# A nanobody against a VWFA domain-containing protein

The starting design is a 116-residue nanobody that sits against a mostly helical face of its target, a VWFA domain-containing protein (possibly just one domain of it). Nothing here is measured: all structures and outcomes are computed predictions.

Target sequence: MPNPNRRHITVILDRSGSMDRIKDDAEGGLKAFLAAQHGHPAETLISLYQFDHRYDVVYEYRPLTDLPDFTLLPAGKTALLDAIGTTLTRMQDHLEAMPDGERPSEIIVVILTDGHENASTRWRSRTAIRHLIEEQTRHGWTFHYLDATPDAFTNAAHLGIRPDTTLRFSTDRTAEALARLGRVTSHGEQGFTDDDRDATSH

Starting nanobody: QVQLQESGGGLVQAGGSLRLSCVASGRTSGIFLNVWFRQAPGKERKFVAAISRRGTTYAESVKGRFTISRDNAKNTVHLQMNSLKPEDTAVYYCHSIHRKEAAEYWGKGTQVTVSS

The two are predicted to dock like this:
């Protein structure tokens, strides 16, 4: 039986070259988003992955009270499908190895990107990624998709992510988007509101 | 790298049962998720059931009537279909997701026809 007082937040953070325009706001906003999780009553574990055409584990399953610092150094291309596929299979393997009483009862995956897929080499099928995301959603996982492009909602739909957990943001509103995510995830809300969408894009 | 072959389809009366099988060959050790989809004529391909090491999931329309299972020794996934309805008439496709190299594989499908 999963632990009802434990949750896991996984962040899949785009670090492709186009992220350079928003790196300070993305870095600072993400750090503030993570700090906001102290307001949630459950014990929160955090995993952070960064990707461009490469994939880096920054840290995994760290207590919210003991997170290493990180730096966003944008470069490279956007291997979004590889990042998602690799992350989801790693998460599944880890959950299978955990004793039932240590497994989180709530699992949240945050994807933050400002680009379109253009570099994946292992997970080349968007349909396969959609099926993986849909399967984890059927198991009760929540996917939040934050995308700086005009195509954010179309991109989310192709990935199988619900519109009410998708947020399009203008690059000058990056910190606001992460603050809105912080509210939704720390207050147990099911998704973004029209006010959230109005506040994050032009 | 992985080849999938469905079998067990056919014509059956409403209320009857069928058991579909999907045999995987090739580099099967990396298969992470097995899924059954179905496609009725003129309609989108729809999710039916899935199995992984974490368990099984079902579309609401088949819950309680269909059971997905896996025989790891034979690299075979089964779909036991009971209490069949005319609405279950479709081509049933086996699908697998592999964690290495190619992301997904599909079988060619097997026809299931449920008559009134």
């Amino acid at each position: 039986m999963p632990n009802p007082n434990r949750r896991h937040i996984t962040v899949i953070l785009d670090r492709s070259g186009s992220m350079d325009r928003i790196k300070d706001d993305a870095e600072g906003g993400l750090k503030a988003f993570l700090a906001a999780q102290h307001g949630h009553p459950a014990e929160t574990l955090i995993s952070l992955y960064q990707f461009d055409h490469r994939y880096d584990v920054v840290y995994e399953y760290r207590p919210l009270t003991d997170l290493p610092d990180f730096t966003l150094l944008p470069a490279g291309k956007t291997a979004l499908l590889d990042a998602i596929g690799t992350t989801l299979t790693r998460m599944q393997d880890h959950l299978e190895a955990m004793p039932d009483g240590e497994r989180p009862s709530e699992i949240i995956v945050v994807i933050l990107t400002d680009g379109h897929e253009n570099a994946s080499t292992r997970w080349r099928s968007r349909t396969a990624i959609r099926h993986l995301i849909e399967e984890q959603t059927r198991h009760g996982w929540t996917f939040h998709y934050l995308d700086a492009t005009p195509d954010a909602f179309t991109n989310a739909a192709h990935l199988g992510i619900r519109p009410d957990t998708t947020l399009r943001f203008s690059t000058d509103r990056t910190a606001e988007a992460l603050a809105r995510l912080g509210r939704v995830t720390s207050h147990g809300e099911q998704g973004f509101t029209d006010d959230d969408r109005d506040a994050t894009s032009h | 790298q992985v080849q999938l072959q469905e079998s067990g389809g056919g014509l059956v009366q409403a209320g009857g049962s069928l058991r579909l099988s999907c045999v995987a060959s090739g580099r099967t050790s990396g298969i992470f998720l097995n899924v059954w989809f179905r496609q009725a004529p003129g309609k989108e391909r729809k999710f039916v059931a899935a199995i992984s090491r974490r368990g099984t999931t079902y579309a609401e329309s088949v819950k309680g009537r269909f059971t997905i299972s896996r025989d790891n020794a034979k690299n075979t996934v089964h779909l036991q279909m009971n209490s069949l309805k005319p609405e279950d008439t479709a081509v049933y496709y086996c699908h697998s997701i592999h964690r290495k190299e190619a992301a997904e594989y599909w079988g060619k499908g097997t026809q299931v026809t449920v008559s009134s």

Numbering runs sequentially along each chain, with no antibody scheme. The nanobody's CDR1 and CDR2 lie along the target's Q92–E96 and L132–H139 stretches, CDR3 reaches the loop around target W123, and the framework meets target H131 and R138. Each round alters the template, meaning the best design so far, and is compared with it.

1. Do I97→V and H98→N in CDR3 weaken the binder? Yes, predicted binding is weaker. Binder I97 rests against target W123, A128 and L132, while binder H98 only grazes W123. Valine may leave this hydrophobic patch underfilled, but the variant cannot be placed reliably, and neither change is tested alone.

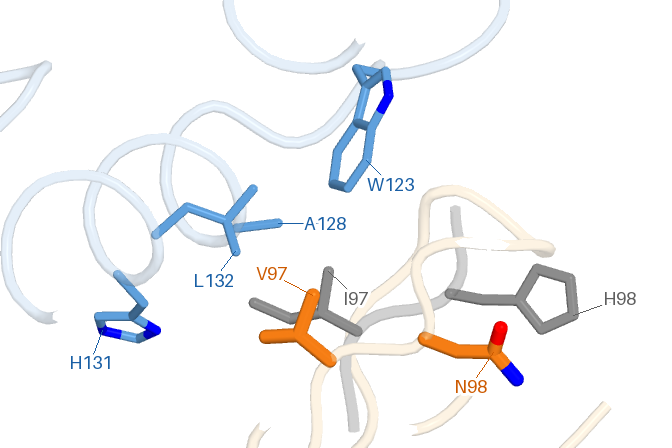
I97→V and H98→N near target W123, A128 and L132, with old side chains gray, new ones orange and target residues blue. Dashes in these pictures mark polar contacts in a single prediction; a bond that most other predictions lack is treated as absent in the text.

2. Could you say whether A50→H in CDR2 makes a better or a worse binder? A much worse one, by prediction. The alanine just brushes target E135. With histidine the binding position becomes uncertain, perhaps because there is no room for a ring.

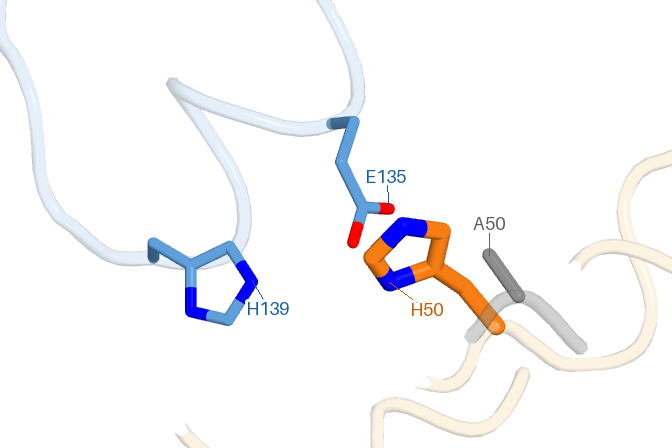
A50→H, laid onto the earlier pose, near target E135 and H139.

3. Is binding lost with R54→N, R99→W and E104→V? Yes, predicted binding declines. Binder R54 touches target Q92, binder R99 forms a salt bridge with target D93, and binder E104 hydrogen-bonds to target S125. Tryptophan and valine cannot reproduce those polar links, a possible cause, though the new contacts are unresolved.

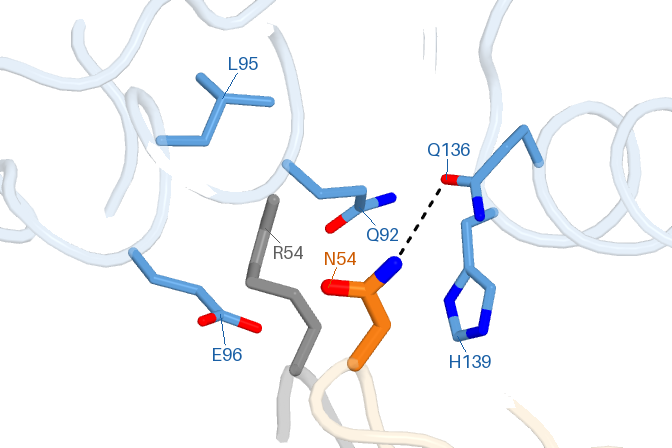
R54→N near target Q92, L95 and E96.

4. Does S52→P in CDR2 make a weaker binder? Yes, far weaker in the model. The serine has no lasting hold on the target, so contacts don't explain this. Proline may distort the loop, and the variant finds no dependable placement.

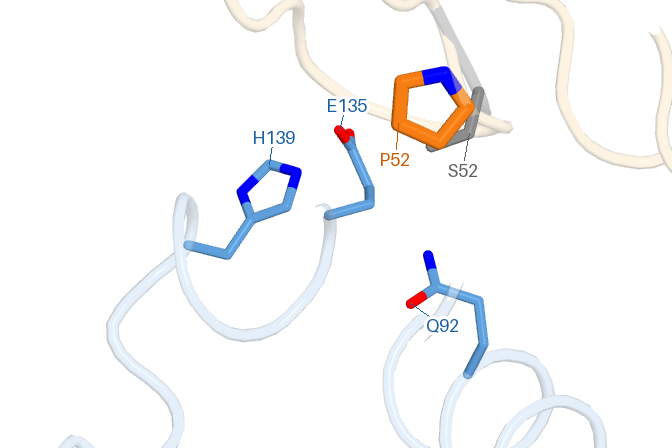
S52→P, laid onto the earlier pose, near target Q92, E135 and H139.

5. Would you expect a better or a worse binder from R99→P and K100→W? A much worse one is predicted. Proline cannot keep the salt bridge to target D93 and may kink CDR3, while tryptophan adds bulk where lysine only skims target R122. How the variant sits is unclear.

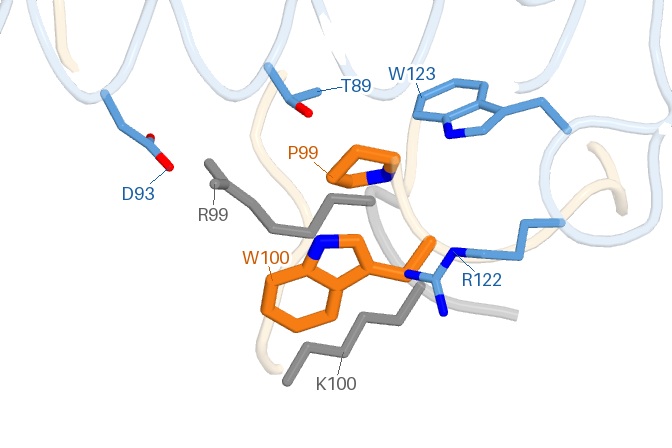
R99→P and K100→W, laid onto the earlier pose, near target D93 and R122.

6. Is binding lost with F32→H, T57→D and I97→V? Yes, computed binding falls sharply. Binder F32 and I97 both cover target L132, and binder T57 hydrogen-bonds to target E135. Aspartate could repel that glutamate, and the other changes reduce hydrophobic cover, but no trustworthy structure emerges to tell these apart.

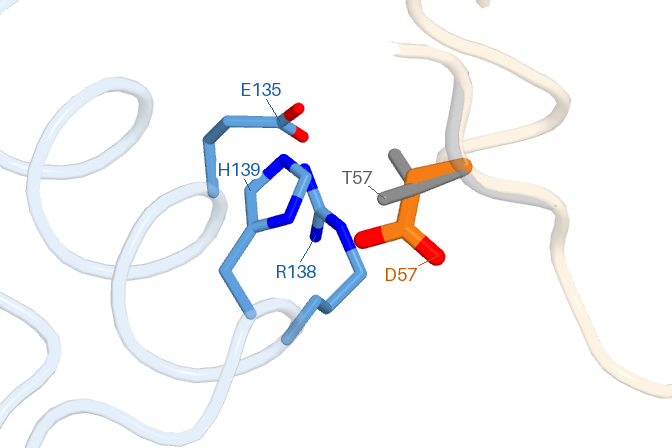
T57→D, laid onto the earlier pose, near target E135, R138 and H139.

7. Does A103→V in CDR3 weaken the binder? Yes, it is predicted to. The alanine lies against target W123, where a branched side chain may be too wide, although the variant's position is too uncertain to show this.

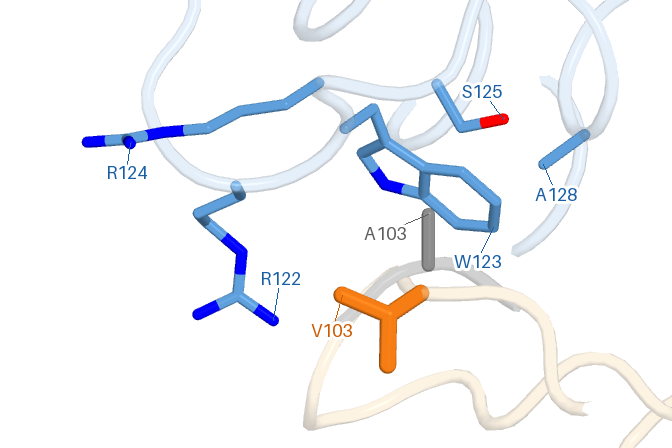
A103→V near target R122, W123 and S125.

8. Can you tell whether F32→L in CDR1 makes a better or a worse binder? A far better one, as modelled. Phenylalanine touches target T89, Q92 and L132; leucine keeps L132 and turns to W123. Binder L33 gains target L132, binder T57 adds a hydrogen bond to target R138, and binder A102 reaches target R122, while binder R54 leaves target Q92. A smaller hydrophobic side chain seems to let the interface settle more closely. This becomes the template.

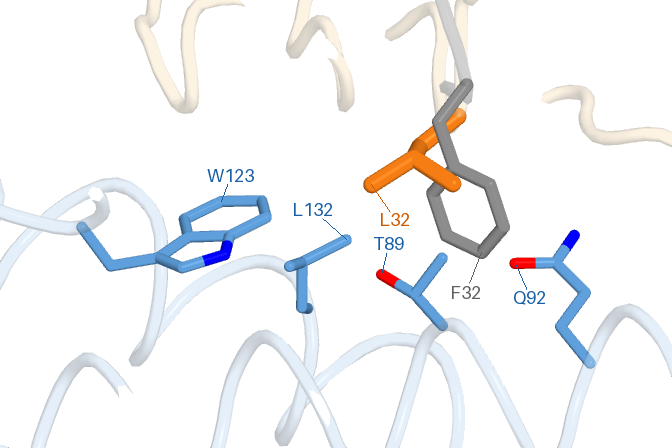
F32→L among target T89, Q92, W123 and L132.

9. Is binding lost with R54→Q and E104→W? Yes, predicted binding drops steeply. Glutamine gains a hydrogen bond to target Q136 but gives up arginine's contact with target W141. Tryptophan cannot keep the hydrogen bond to target S125, and binder W106 leaves target H131. These losses probably outweigh the gain.

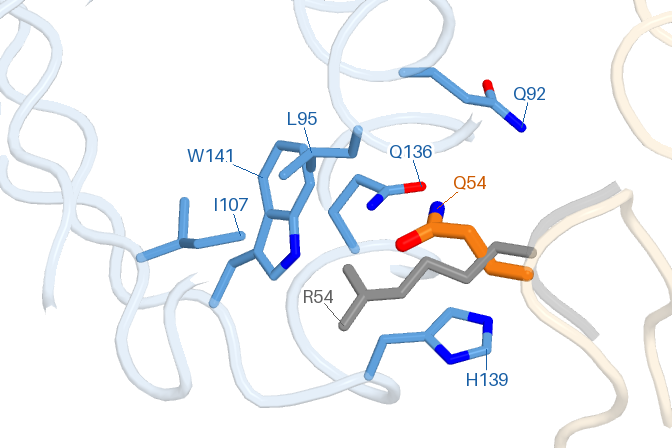
R54→Q near target Q136, H139 and W141.

10. Do A50→R and G55→Y in CDR2 make a weaker binder? Yes, much weaker by prediction. Both original residues are tiny and only graze the target, at E135 and H139 respectively. Arginine might pair with E135, but the variant has no reliable placement, and crowding is plausible.

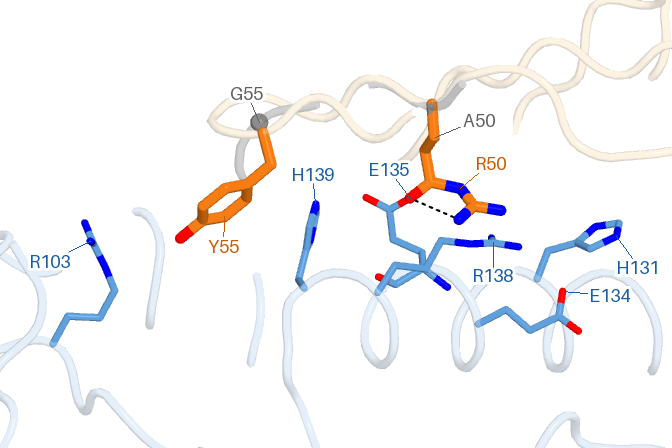
A50→R and G55→Y near target E135, R138 and H139.

11. Would you judge the binder better or worse with R54→F, T57→S and R99→I? Far worse, in the model. Phenylalanine moves from target H139 and W141 to Q92 and L95. Serine keeps the hydrogen bond to target E135 but loses R138 and H139, and isoleucine forfeits the salt bridge to target D93. Binder L32 also loses its hydrophobic contacts, suggesting a general loosening.

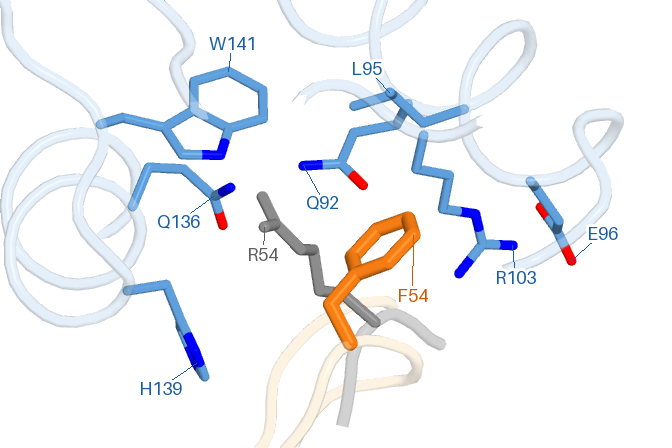
R54→F near target Q92, L95, H139 and W141.

12. Is binding lost with S52→A and G55→A? Yes, expected binding falls a long way. Both positions hardly reach target H139, and the variant's placement is unresolved, so contacts explain little. CDR2 may depend on them for its shape.

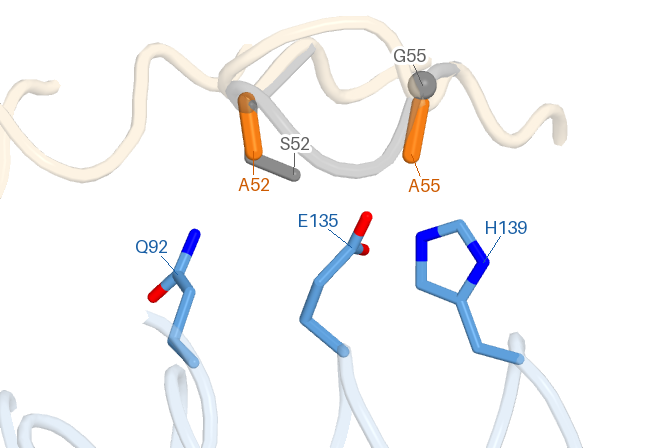
S52→A and G55→A, laid onto the earlier pose, near target E135 and H139.

13. Do R53→K, R54→Y and T57→A weaken the binder? Yes, greatly, by prediction. Lysine could in principle keep the salt bridge to target E96, and tyrosine replaces an arginine lying against target H139 and W141. Alanine cannot make threonine's hydrogen bonds to target E135 and R138, a plausible cause, but the new arrangement is unknown.

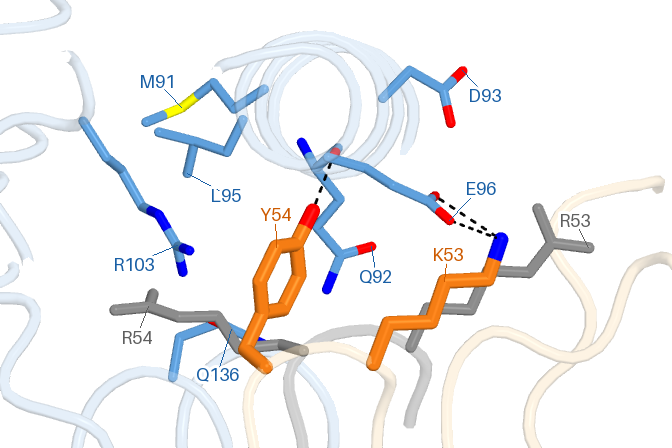
R53→K and R54→Y near target Q92, L95 and E96.

14. Could you assess whether L32→I, R53→Y and R54→S make a better or a worse binder? A better one is predicted. Isoleucine keeps target L132 but drops W123, and serine keeps target H139 but drops W141. Tyrosine trades the salt bridge with target E96 for contact along Q92, L95 and E96. That broader cover may repay the losses, though no change is isolated. All three enter the template.

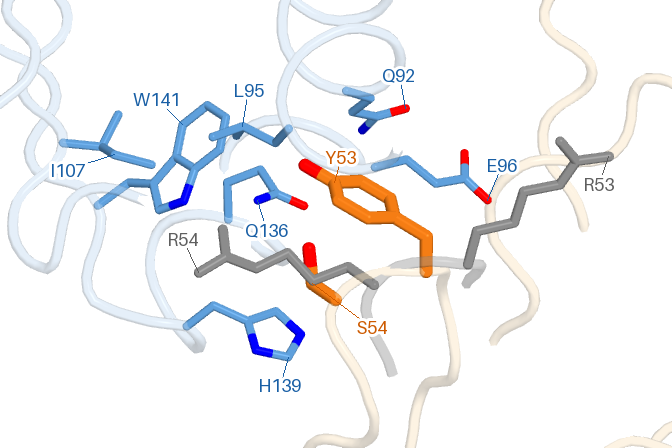
R53→Y and R54→S near target Q92, L95, E96 and H139.

15. Is binding lost with S54→Y and A102→Y? No, predicted binding improves. Where serine touches only target H139, binder Y54 also reaches Q92, L95, Q136 and W141, apparently filling the space between helices. Binder Y102 keeps alanine's partners, target R122 and W123, while binder K100 loses a backbone hydrogen bond to R122. Y54 also appears in round 13, so its companions probably matter. Both changes join the template.

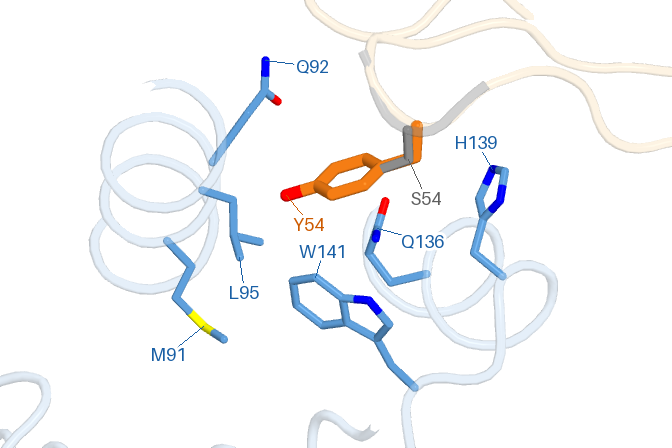
S54→Y among target Q92, L95, Q136, H139 and W141.

16. Does G55→S make a weaker binder? Yes, much weaker, as computed. Serine presses against target H139, which glycine only brushes. Its neighbour, binder Y54, gains a hydrogen bond to target Q136 but loses its close fit against L95, Q136 and W141. Glycine's flexibility may let CDR2 seat that ring.

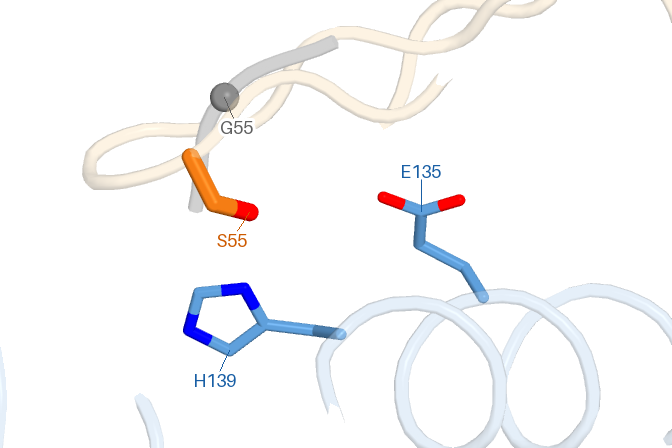
G55→S near target E135 and H139.

17. Would you expect a better or a worse binder from H95→T, Y102→W and E104→W? A far worse one is predicted. Threonine loses histidine's hydrogen bond to target H131, and binder W102 merely keeps tyrosine's partners. Binder W104 reaches H131 but gives up hydrogen bonds to target S125 and the A128 backbone. Binder W106 again leaves H131, perhaps displaced, and binder T57 loses its hydrogen bond to target R138.

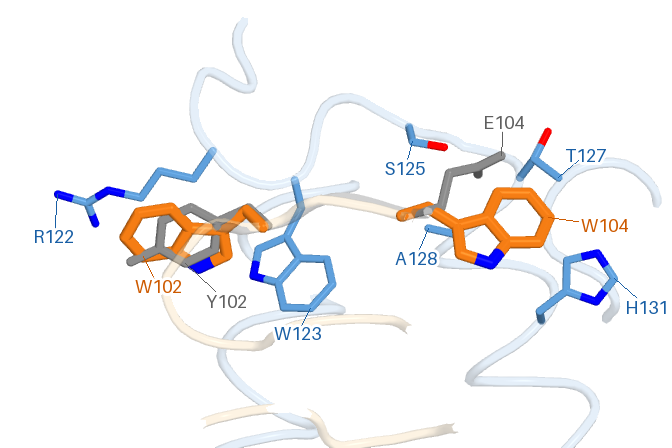
Y102→W and E104→W near target R122, W123, S125 and H131.

The best design comes from round 15. It differs from the start by F32→I, R53→Y, R54→Y and A102→Y, and is predicted to bind far better, with a confidently modelled interface.

Final nanobody: QVQLQESGGGLVQAGGSLRLSCVASGRTSGIILNVWFRQAPGKERKFVAAISYYGTTYAESVKGRFTISRDNAKNTVHLQMNSLKPEDTAVYYCHSIHRKEYAEYWGKGTQVTVSS

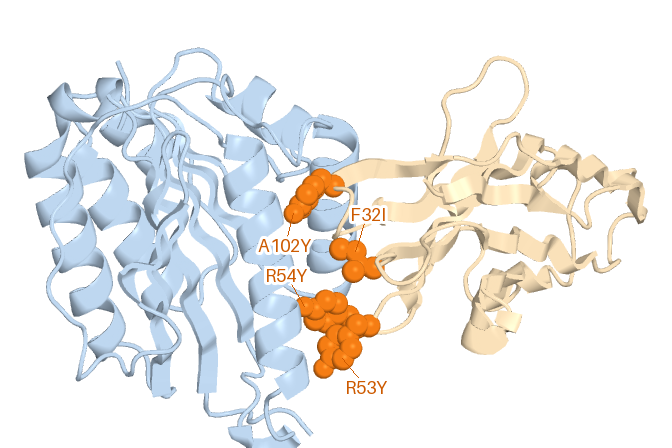
The whole final complex, with the target pale blue, the binder pale orange and side chains that differ from the start as orange spheres.

The predictions favor aliphatic side chains at binder positions 32, 33 and 97, covering target L132; the clearest single gain is leucine in place of phenylalanine at 32. They favor tyrosines at binder 53 and 54, along the target's Q92–E96 helix and toward H139 and W141, and at 102, beside target R122 and W123, though these arrive only in combinations. Binder F37, F47 and W106 supply aromatic framework contacts with target H131 and R138.

They also favor keeping the polar links from binder to target: T57 to E135 and R138, H95 to H131, R99 to D93, and E104 to S125. Every variant replacing one of these fares worse, always alongside other changes. What they disfavor most directly is added bulk at binder A50, G55 and A103, and proline at S52, positions that touch the target little yet appear to need their small side chains.